Q: How can an antibody grip a patch of helices and loops where acidic side chains lie among arginines, so that a charge suited to one neighbor may repel the next? The target is a transcriptional regulator from Pseudomonadota.

Target sequence: MNSNIRGACLQPAGPHFQRPSGDEVREVLHLAGFTAGQASRAVGLGAQGDRTVRRWISEESAIPYACWALLCEFAGLGCIWKSD

Starting Fv: VH: EVQLVESGGGLVQPGGSLRLSCAASGFEFSKRRMNWVRQAPGKGLEWVGEIRSKAFDYTTHYAESVKGRFTISRDDSKNSLYLQMNSLKTEDTAVYYCARKPPYPEYADDESELEFPWGQGTTVTVSS VL: DIVMTQTPLSLSVTPGQPASISCKSSQSLPFSRRYRGLNWVLQKPGQSPQRLIYEGSNRVSGVPDRFSGSGSGTDFTLKISRVEAEDVGVYYCMQSFNGYTFGQGTKLEIK

The two are predicted to dock like this:
């Protein structure tokens, strides 16, 4: 079992969801096979989007839920925004 | 250029309290996860706990050995990290260090982000 | 909790000879996290700890190239190609996957 991403981060938005750490964002990028630039394009960020991704990983800023959910889908972790 | 200076150590009796400080400079303190680490006399290094950045609501996590007795806090306006230690036990006797979380090299903005020295530490002695 | 196990716990080395220290983690970790937060730290007698290696194999600036880190999965190694007198001290591996843990330390002595 892969325990590097907490189950609480793989929940629909709401009271049971916990914000992923920068470590977990890095893990999801590795699972998806993405560089910071590829992740940026995959979630639709504009200019300087690779810097934004690096800031999620450093924990300077928290990843928005929608970006996290998309990255999880690209990483093969499923559609976390859906119940069941 | 990165500096961490711990202070506030001293001698206390079991059951007492003490507050440690860590002054940080040379990096963007407010944007980084910070840690406390300790070393008991003649023993190895032991992680004490962490505090996250403002973006993560300053969330804290602790080693089981100190949970409920120690509280980590920070003041980003003063570039300072704190450790409040309550209900002290003799086994809490140690040199206490603050430390910045090591960065991931492949995601660093520049090479200066890879400087993460230890400070000199501050000594806490808990004895009757 | 992840347990980090170092071997040997004590090492006596003739100057100029190589030394090798092993660190094993108690949990099998995904490949994408096997280098994250794995550090090698040296504490010389009477001094604060200093980092030698971060992310498994990256030397901290100023650390001599006779120090090298390697490994993956659960097995990690610190090698010193030619031990010098100033290398005496206690070497720790440390990981920061979820929480932080240190190995027990390996005391390196000359002779």
């Amino acid at each position: 079992m892969n325990s590097n991403i907490r189950g609480a981060c793989l929940q629909p938005a709401g009271p049971h969801f916990q914000r992923p750490s920068g470590d977990e964002v890095r893990e999801v990028l590795h699972l998806a096979g993405f560089t910071a630039g590829q992740a940026s394009r995959a979630v639709g960020l504009g200019a300087q989007g690779d810097r934004t991704v690096r800031r999620w990983i450093s924990e300077e800023s928290a990843i928005p839920y929608a970006c996290w959910a998309l990255l999880c889908e690209f990483a093969g972790l499923g559609c976390i925004w859906k119940s069941d | 250029e990165v500096q961490l200076v711990e202070s506030g150590g001293g001698l206390v009796q079991p059951g007492g309290s003490l507050r440690l400080s860590c002054a940080a400079s040379g990096f963007e303190f407010s944007k980084r996860r910070m840690n406390w680490v300790r070393q008991a006399p003649g023993k190895g290094l032991e992680w004490v706990g962490e505090i996250r950045s403002k973006a993560f609501d300053y969330t804290t996590h602790y080693a089981e050995s100190v949970k409920g007795r120690f509280t980590i806090s920070r003041d980003d306006s003063k570039n300072s990290l704190y450790l409040q230690m309550n209900s002290l036990k003799t086994e809490d006797t140690a040199v206490y260090y603050c430390a910045r979380k090591p960065p991931y090299p492949e995601y660093a903005d520049d090479e200066s982000e890879l400087e993460f020295p230890w400070g000199q530490g501050t000594t806490v002695t808990v004895s009757s | 909790d992840i347990v980090m196990t170092q071997t040997p716990l004590s090492l006596s080395v003739t100057p100029g000879q190589p030394a090798s220290i092993s660190c094993k983690s108690s949990q099998s970790l995904p490949f994408s996290r096997r280098y994250r937060g794995l550090n090698w730290v040296l504490q010389k007698p009477g001094q604060s700890p200093q980092r030698l290696i971060y992310e498994g194999s990256n030397r901290v600036s100023g650390v001599p190239d006779r120090f090298s880190g390697s490994g993956s999965g659960t097995d990690f190694t610190l090698k010193i190609s030619r031990v010098e007198a100033e290398d005496v001290g206690v070497y720790y591996c440390m990981q920061s996957f979820n929480g932080y843990t240190f190995g027990q330390g390996t005391k390196l002595e000359i002779k």

A: Each swap has to be read against its local surroundings. All structures and changes in binding here come from prediction rather than measurement. Numbering runs sequentially along each chain, not by an antibody scheme. Binder residues are marked VH or VL, and unmarked ones belong to the target.

Q: What does VH F56W with VL S32K/R36H do? In CDR-H2, VH F56 lies against R19, S21, E59 and A62. In CDR-L1, VL S32 meets H30 and VL R36 meets the like-charged R26.

A: It is predicted to weaken binding greatly. The complex cannot be modelled reliably, so contacts offer no explanation.

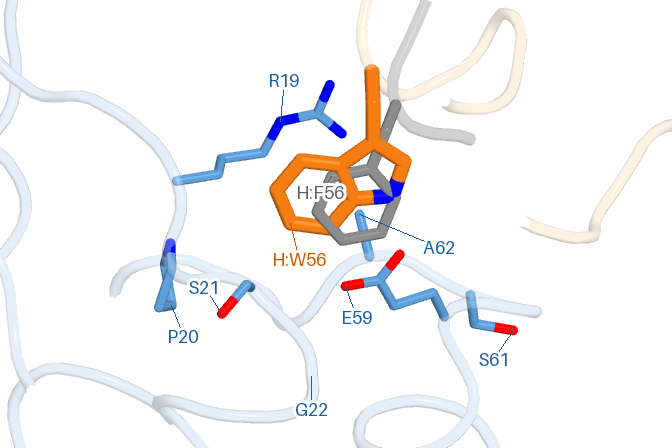
VH F56W near target R19, S21, E59 and A62, with the old side chain gray, the new one orange and target residues blue. The close-ups each come from a single predicted structure, whose polar contacts are dashed; the text counts only contacts that most of the models share.

Q: And VH K31F/R32W, in CDR-H1? VH K31 forms a salt bridge with E60, and VH R32 grazes S58.

A: The predicted effect is negative. The phenylalanine touches E60 without pairing with its charge, the tryptophan finds no lasting partner, and VH K101 loses its bridge to D23. The lost ion pairs may be responsible.

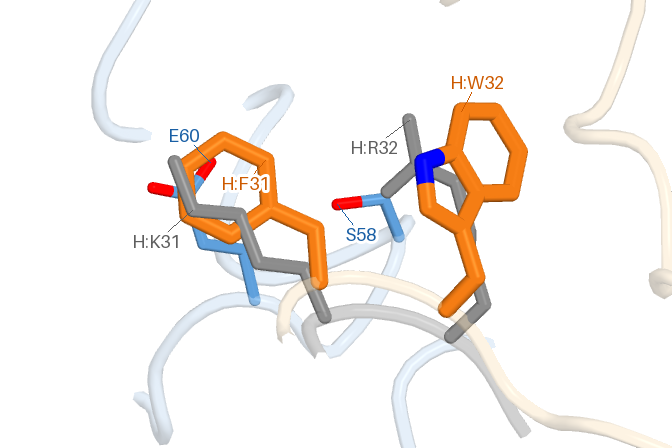
VH K31F/R32W beside target S58 and E60.

Q: What about VH K31D with VL P30V/R36P? The old residues touch E60, N4 and R26, respectively.

A: That design is inferior by the score. The valine backbone hydrogen-bonds to N4 and nearby CDR-L1 residues gain contacts, but the proline leaves R26. The aspartate faces E60, plausibly turning attraction into repulsion.

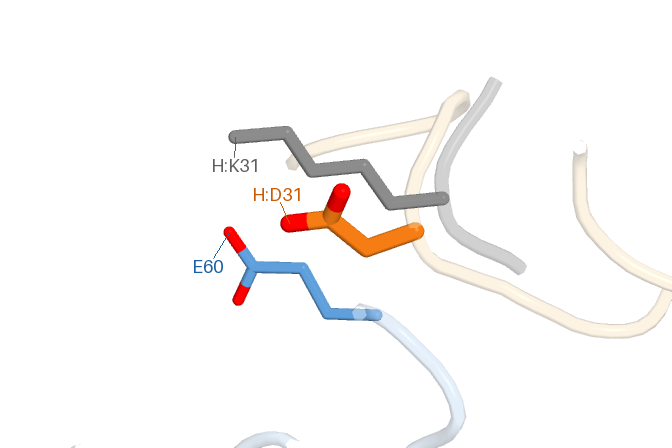
VH K31D beside target E60.

Q: In CDR-H3, VH Y104 hydrogen-bonds to D23 and rests against R26 and I57. What follows from VH Y104M with VL S32N/R33L, where the serine meets H30 and the arginine has no steady partner?

A: Predicted binding weakens sharply, and no dependable placement emerges. Losing the tyrosine could matter, but its share cannot be separated.

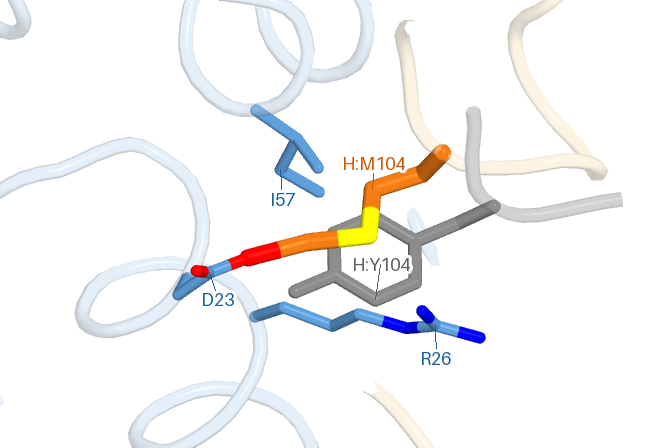
VH Y104M among target D23, R26 and I57.

Q: How about VH R33W/Y104K with VL E55D? Besides that tyrosine, this changes VH R33, which bridges to D23 and E59, and VL E55 in CDR-L2, which bridges to R26.

A: The predicted effect is strongly negative. The binding geometry is uncertain, though disturbing several charge pairs together is a plausible cause.

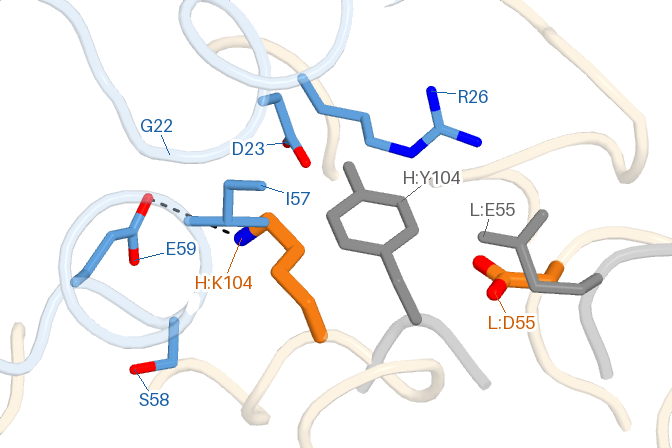
VH Y104K and VL E55D near target D23, R26 and I57.

Q: VH R52 pairs with E59, and VH S53 hydrogen-bonds to its backbone. What happens with VH R52Y/S53Y/Y104F, which also removes the hydroxyl facing D23?

A: It is far inferior by the score, with no trustworthy model of the complex. Crowding in CDR-H2 or lost polar bonds might contribute.

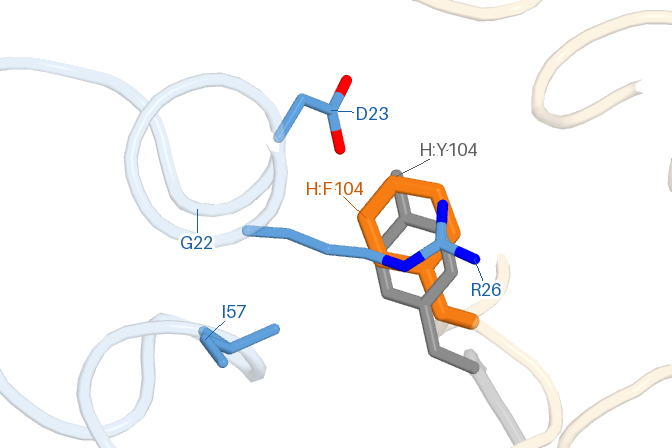
VH Y104F near target G22, D23, R26 and I57.

Q: And VH A55H/Y107Q with VL R36Y? VH A55 touches S61 and bonds through its backbone to R19. VH Y107 spans R26, L29, A36, R54 and I57, and VL R36 adjoins R26.

A: Binding is predicted to weaken markedly, so the starting Fv is still the parent. The arrangement is unresolved, but glutamine probably cannot cover the surface that the ring does.

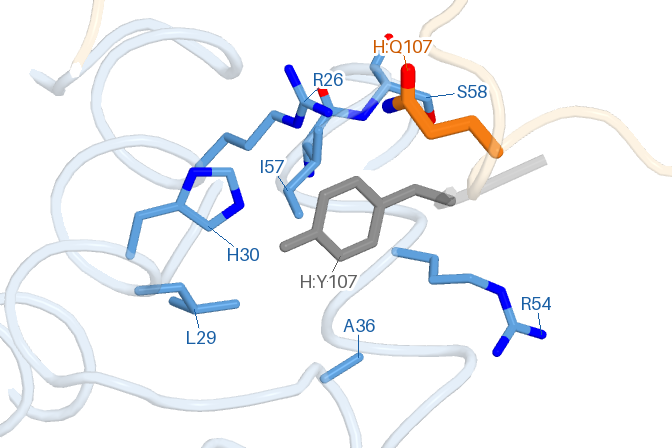
VH Y107Q among target R26, L29, A36, R54 and I57.

Q: What of VH F56M/P103V with VL G37I? VH F56 lies by R19, S21, E59 and A62, while the proline and glycine make no steady contact.

A: This is predicted to strengthen binding greatly and becomes the parent. Methionine keeps those neighbors except S21, valine brushes S58, and isoleucine brushes R26. Elsewhere, VL F97 gains E24 and E27 and VH R52 gains S21, although VH A55 loses its bond to R19. The loops may settle into a better fit, but no single swap can be credited.

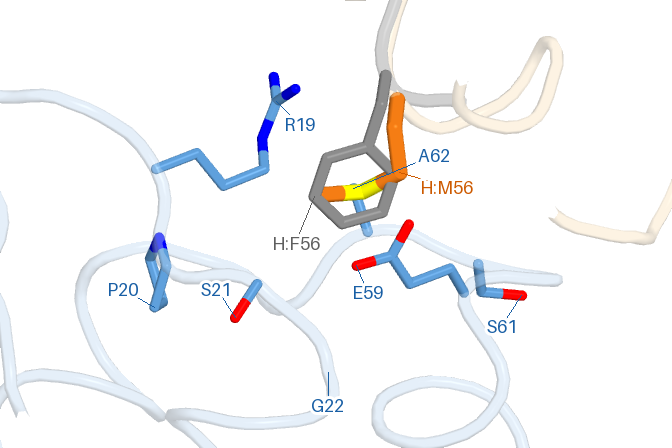
VH F56M near target R19, S21, E59 and A62.

Q: On this parent, what does VH R52Y/K101L with VL N98R do? VH R52 bridges to E59 and VH K101 to D23. In CDR-L3, VL N98 hydrogen-bonds to S21, D23 and E24.

A: The predicted effect is large and negative. Tyrosine merely rests on E59, leucine disengages, and arginine turns to the S3 backbone and R6. VL R36 picks up D23, apparently too little to replace the dismantled polar network.

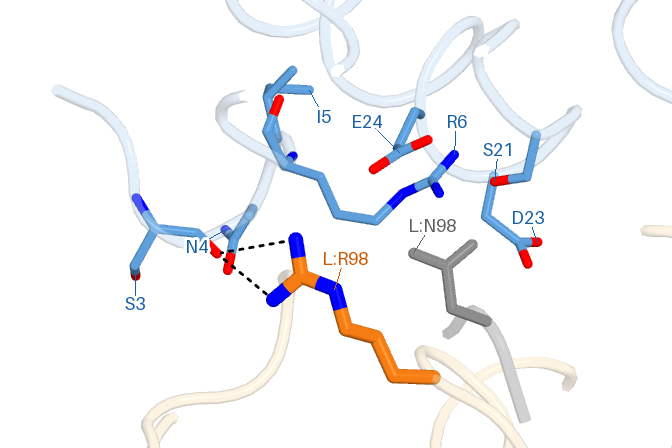
VL N98R near target S3, R6, S21, D23 and E24.

Q: And VL S96T/F97K? The serine skims D23, and the phenylalanine covers N4, D23, E24 and E27.

A: By the score, it is much inferior. Threonine has no stable contact, lysine only hydrogen-bonds to N4, and VH K101 loses its D23 bridge. Although acidic, this patch seems to prefer a broad ring to a flexible cation.

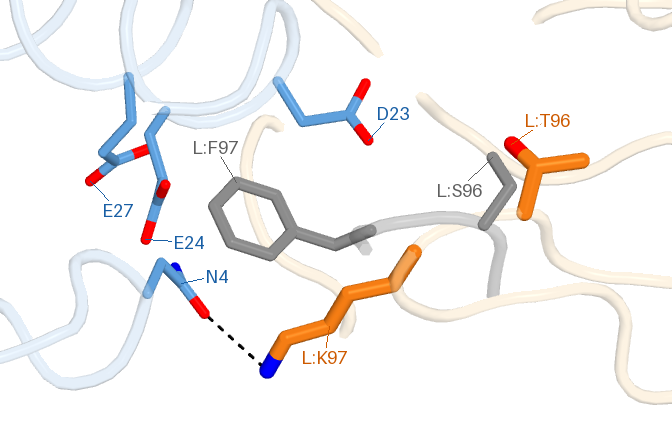
VL S96T/F97K beside target N4, D23, E24 and E27.

Q: What about VH R33I/Y104V, replacing the arginine that pairs with D23 and E59 and the tyrosine against D23, R26 and I57?

A: It is predicted to weaken binding. Isoleucine touches only E59 and valine only R26. CDR-H3 gains bonds to R55, which probably fail to make up for those lost at D23 and E59.

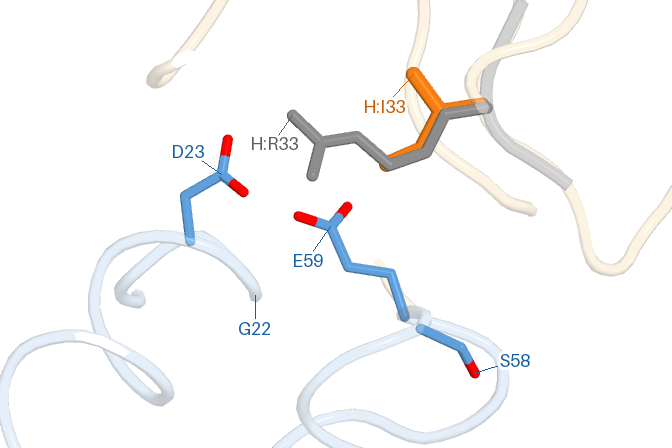
VH R33I near target D23, S58 and E59.

Q: How does VH R52L with VL V60D fare? The arginine touches S21 and bridges to E59, while the valine in CDR-L2 has no steady target contact.

A: The predicted effect is positive, and this becomes the parent. Leucine lies against E59, and the aspartate stays out of contact. VH V103 settles onto S58, while R55 gains bonds from VH D109 and the VH Y107 backbone. The benefit may come indirectly through CDR-H3, from either swap.

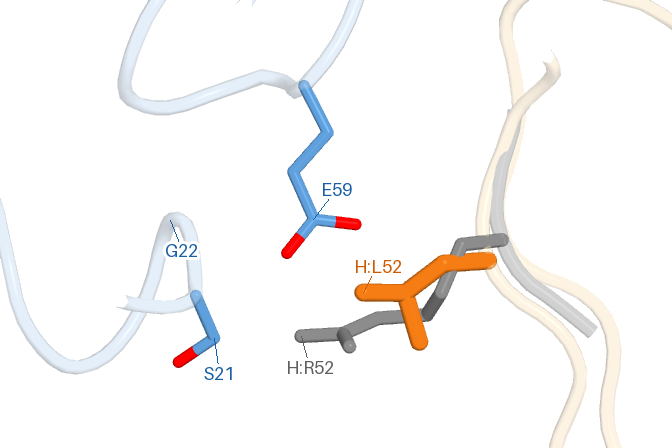
VH R52L near target S21, G22 and E59.

Q: And VH Y104F/D109I? The tyrosine bonds to D23, and the aspartate now pairs with R51, R54 and R55.

A: Predicted binding weakens greatly. Phenylalanine keeps the ring contacts but lacks the hydrogen bond, and isoleucine just grazes R51. Removing an acid from an arginine cluster is likely costly, and the missing hydroxyl may add to that.

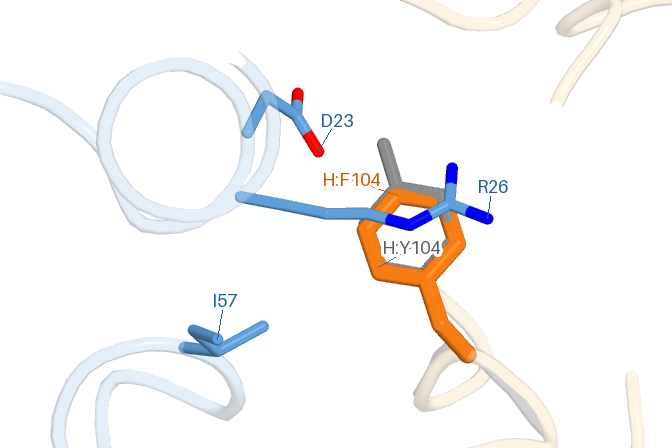
VH Y104F among target D23, R26 and I57.

Q: What comes of VL R33K/F97W? In this parent VL R33 touches H30, and VL F97 covers N4, D23, E24 and E27.

A: The predicted effect is about neutral, and the parent stays. Lysine leaves H30 and VL N98 loses its hydrogen bonds, but tryptophan covers the same patch, suggesting room for a larger ring.

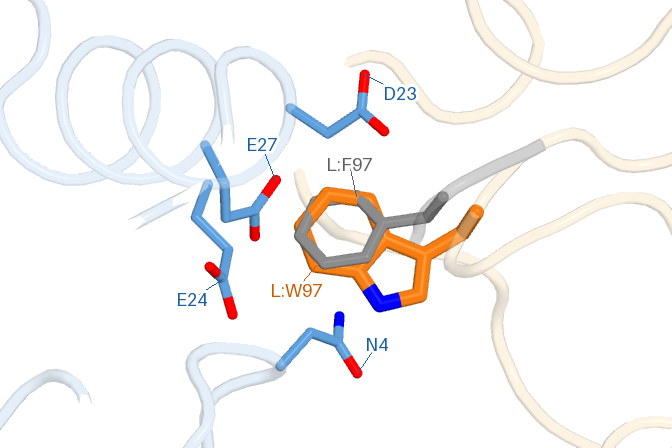
VL F97W beside target N4, D23, E24 and E27.

Q: Suppose those positions take VL R33H/F97Y, while VH Y104K replaces the tyrosine between D23 and R26?

A: That design is far inferior by the score. Histidine skims H30, and the new tyrosine bonds to the N4 backbone but leaves E27. Lysine sits near R26, and the bridges from VH R33 to D23 and VH D109 to R54 disappear. Repulsion at R26 may unsettle the interface.

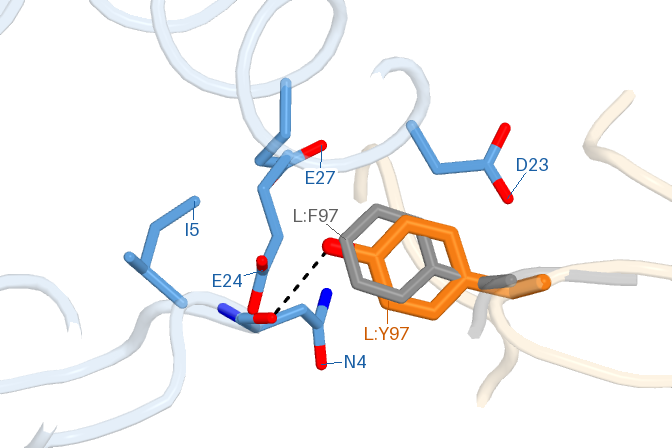
VL F97Y near target N4, D23, E24 and E27.

Q: What about VH S53T/Y107P with VL F97R? The serine bonds to the E59 backbone, the tyrosine covers the surface around L29 and I57, and the phenylalanine lies over E24 and its neighbors.

A: A strongly negative effect is predicted. Threonine keeps its bond, but proline only brushes R54 and arginine shifts to S3 and N4. D23 also loses its bonds to VH R33 and VH Y104. Removing the rings is a likely cause.

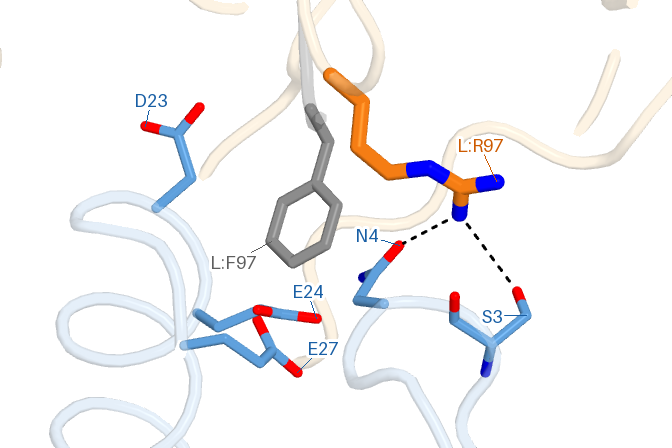
VL F97R near target S3, N4, D23, E24 and E27.

Q: And VH R33H with VL P30Q? The arginine bridges to D23 and E59, while the proline only just reaches N2.

A: Binding is predicted to weaken severely, with no reliable bound structure. Histidine, shorter and mostly uncharged, probably cannot maintain those bridges.

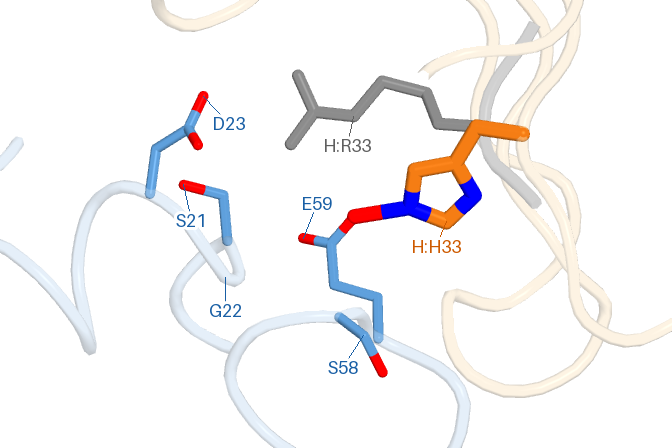
VH R33H near target D23, S58 and E59.

Q: What does VH D57P with VL R36Y do? The aspartate pairs with R19, and the arginine sits close to R26.

A: Predicted binding is essentially unchanged, so the parent is kept. Proline hardly reaches R19, tyrosine has no steady partner, and VH D109 loses its R51 bridge. These bridges may matter little, or relief of repulsion at R26 may offset their loss.

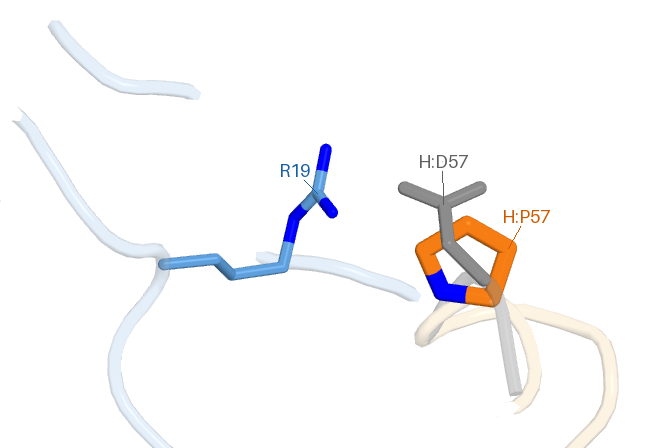
VH D57P beside target R19.

Q: Which design comes out best overall?

A: The one carrying VH R52L/F56M/P103V and VL G37I/V60D. It is far superior to the start by the score, and its interface is modelled with confidence.

Its sequence: VH: EVQLVESGGGLVQPGGSLRLSCAASGFEFSKRRMNWVRQAPGKGLEWVGEILSKAMDYTTHYAESVKGRFTISRDDSKNSLYLQMNSLKTEDTAVYYCARKPVYPEYADDESELEFPWGQGTTVTVSS VL: DIVMTQTPLSLSVTPGQPASISCKSSQSLPFSRRYRILNWVLQKPGQSPQRLIYEGSNRDSGVPDRFSGSGSGTDFTLKISRVEAEDVGVYYCMQSFNGYTFGQGTKLEIK

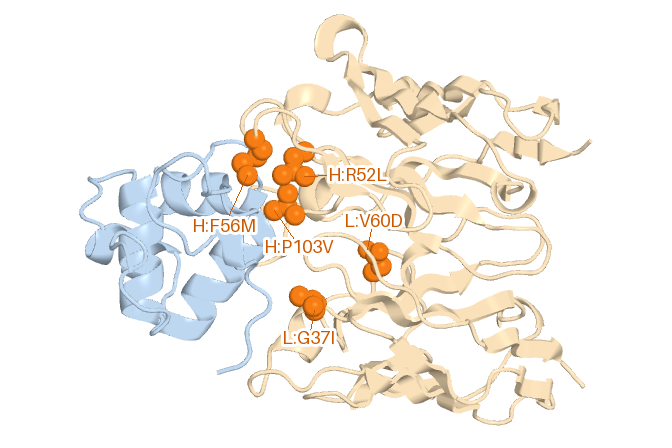
The whole final complex, with the target pale blue, the binder pale orange and side chains that differ from the start as orange spheres.

Q: So what does this target want from a binder?

A: The predictions favor aromatic rings surrounded by matched charges, though swaps made in groups leave each position's role an inference. The rings are tyrosine at VH 104, bonding to D23, tyrosine at VH 107, over L29 and I57, and phenylalanine or tryptophan at VL 97. Positive VH K31, VH R33 and VH K101 meet the acids E60, E59 and D23. Negative VH E106 and VL E55 meet R26, and VH D109 meets the arginines around R54.

Not every salt bridge appears necessary: the favored CDR-H2 has leucine at VH 52 and methionine at VH 56 against E59. The predictions argue against stripping the three rings, replacing VH R33, placing an acid beside E60, or putting lysine or arginine at VL 97 simply because acids lie nearby.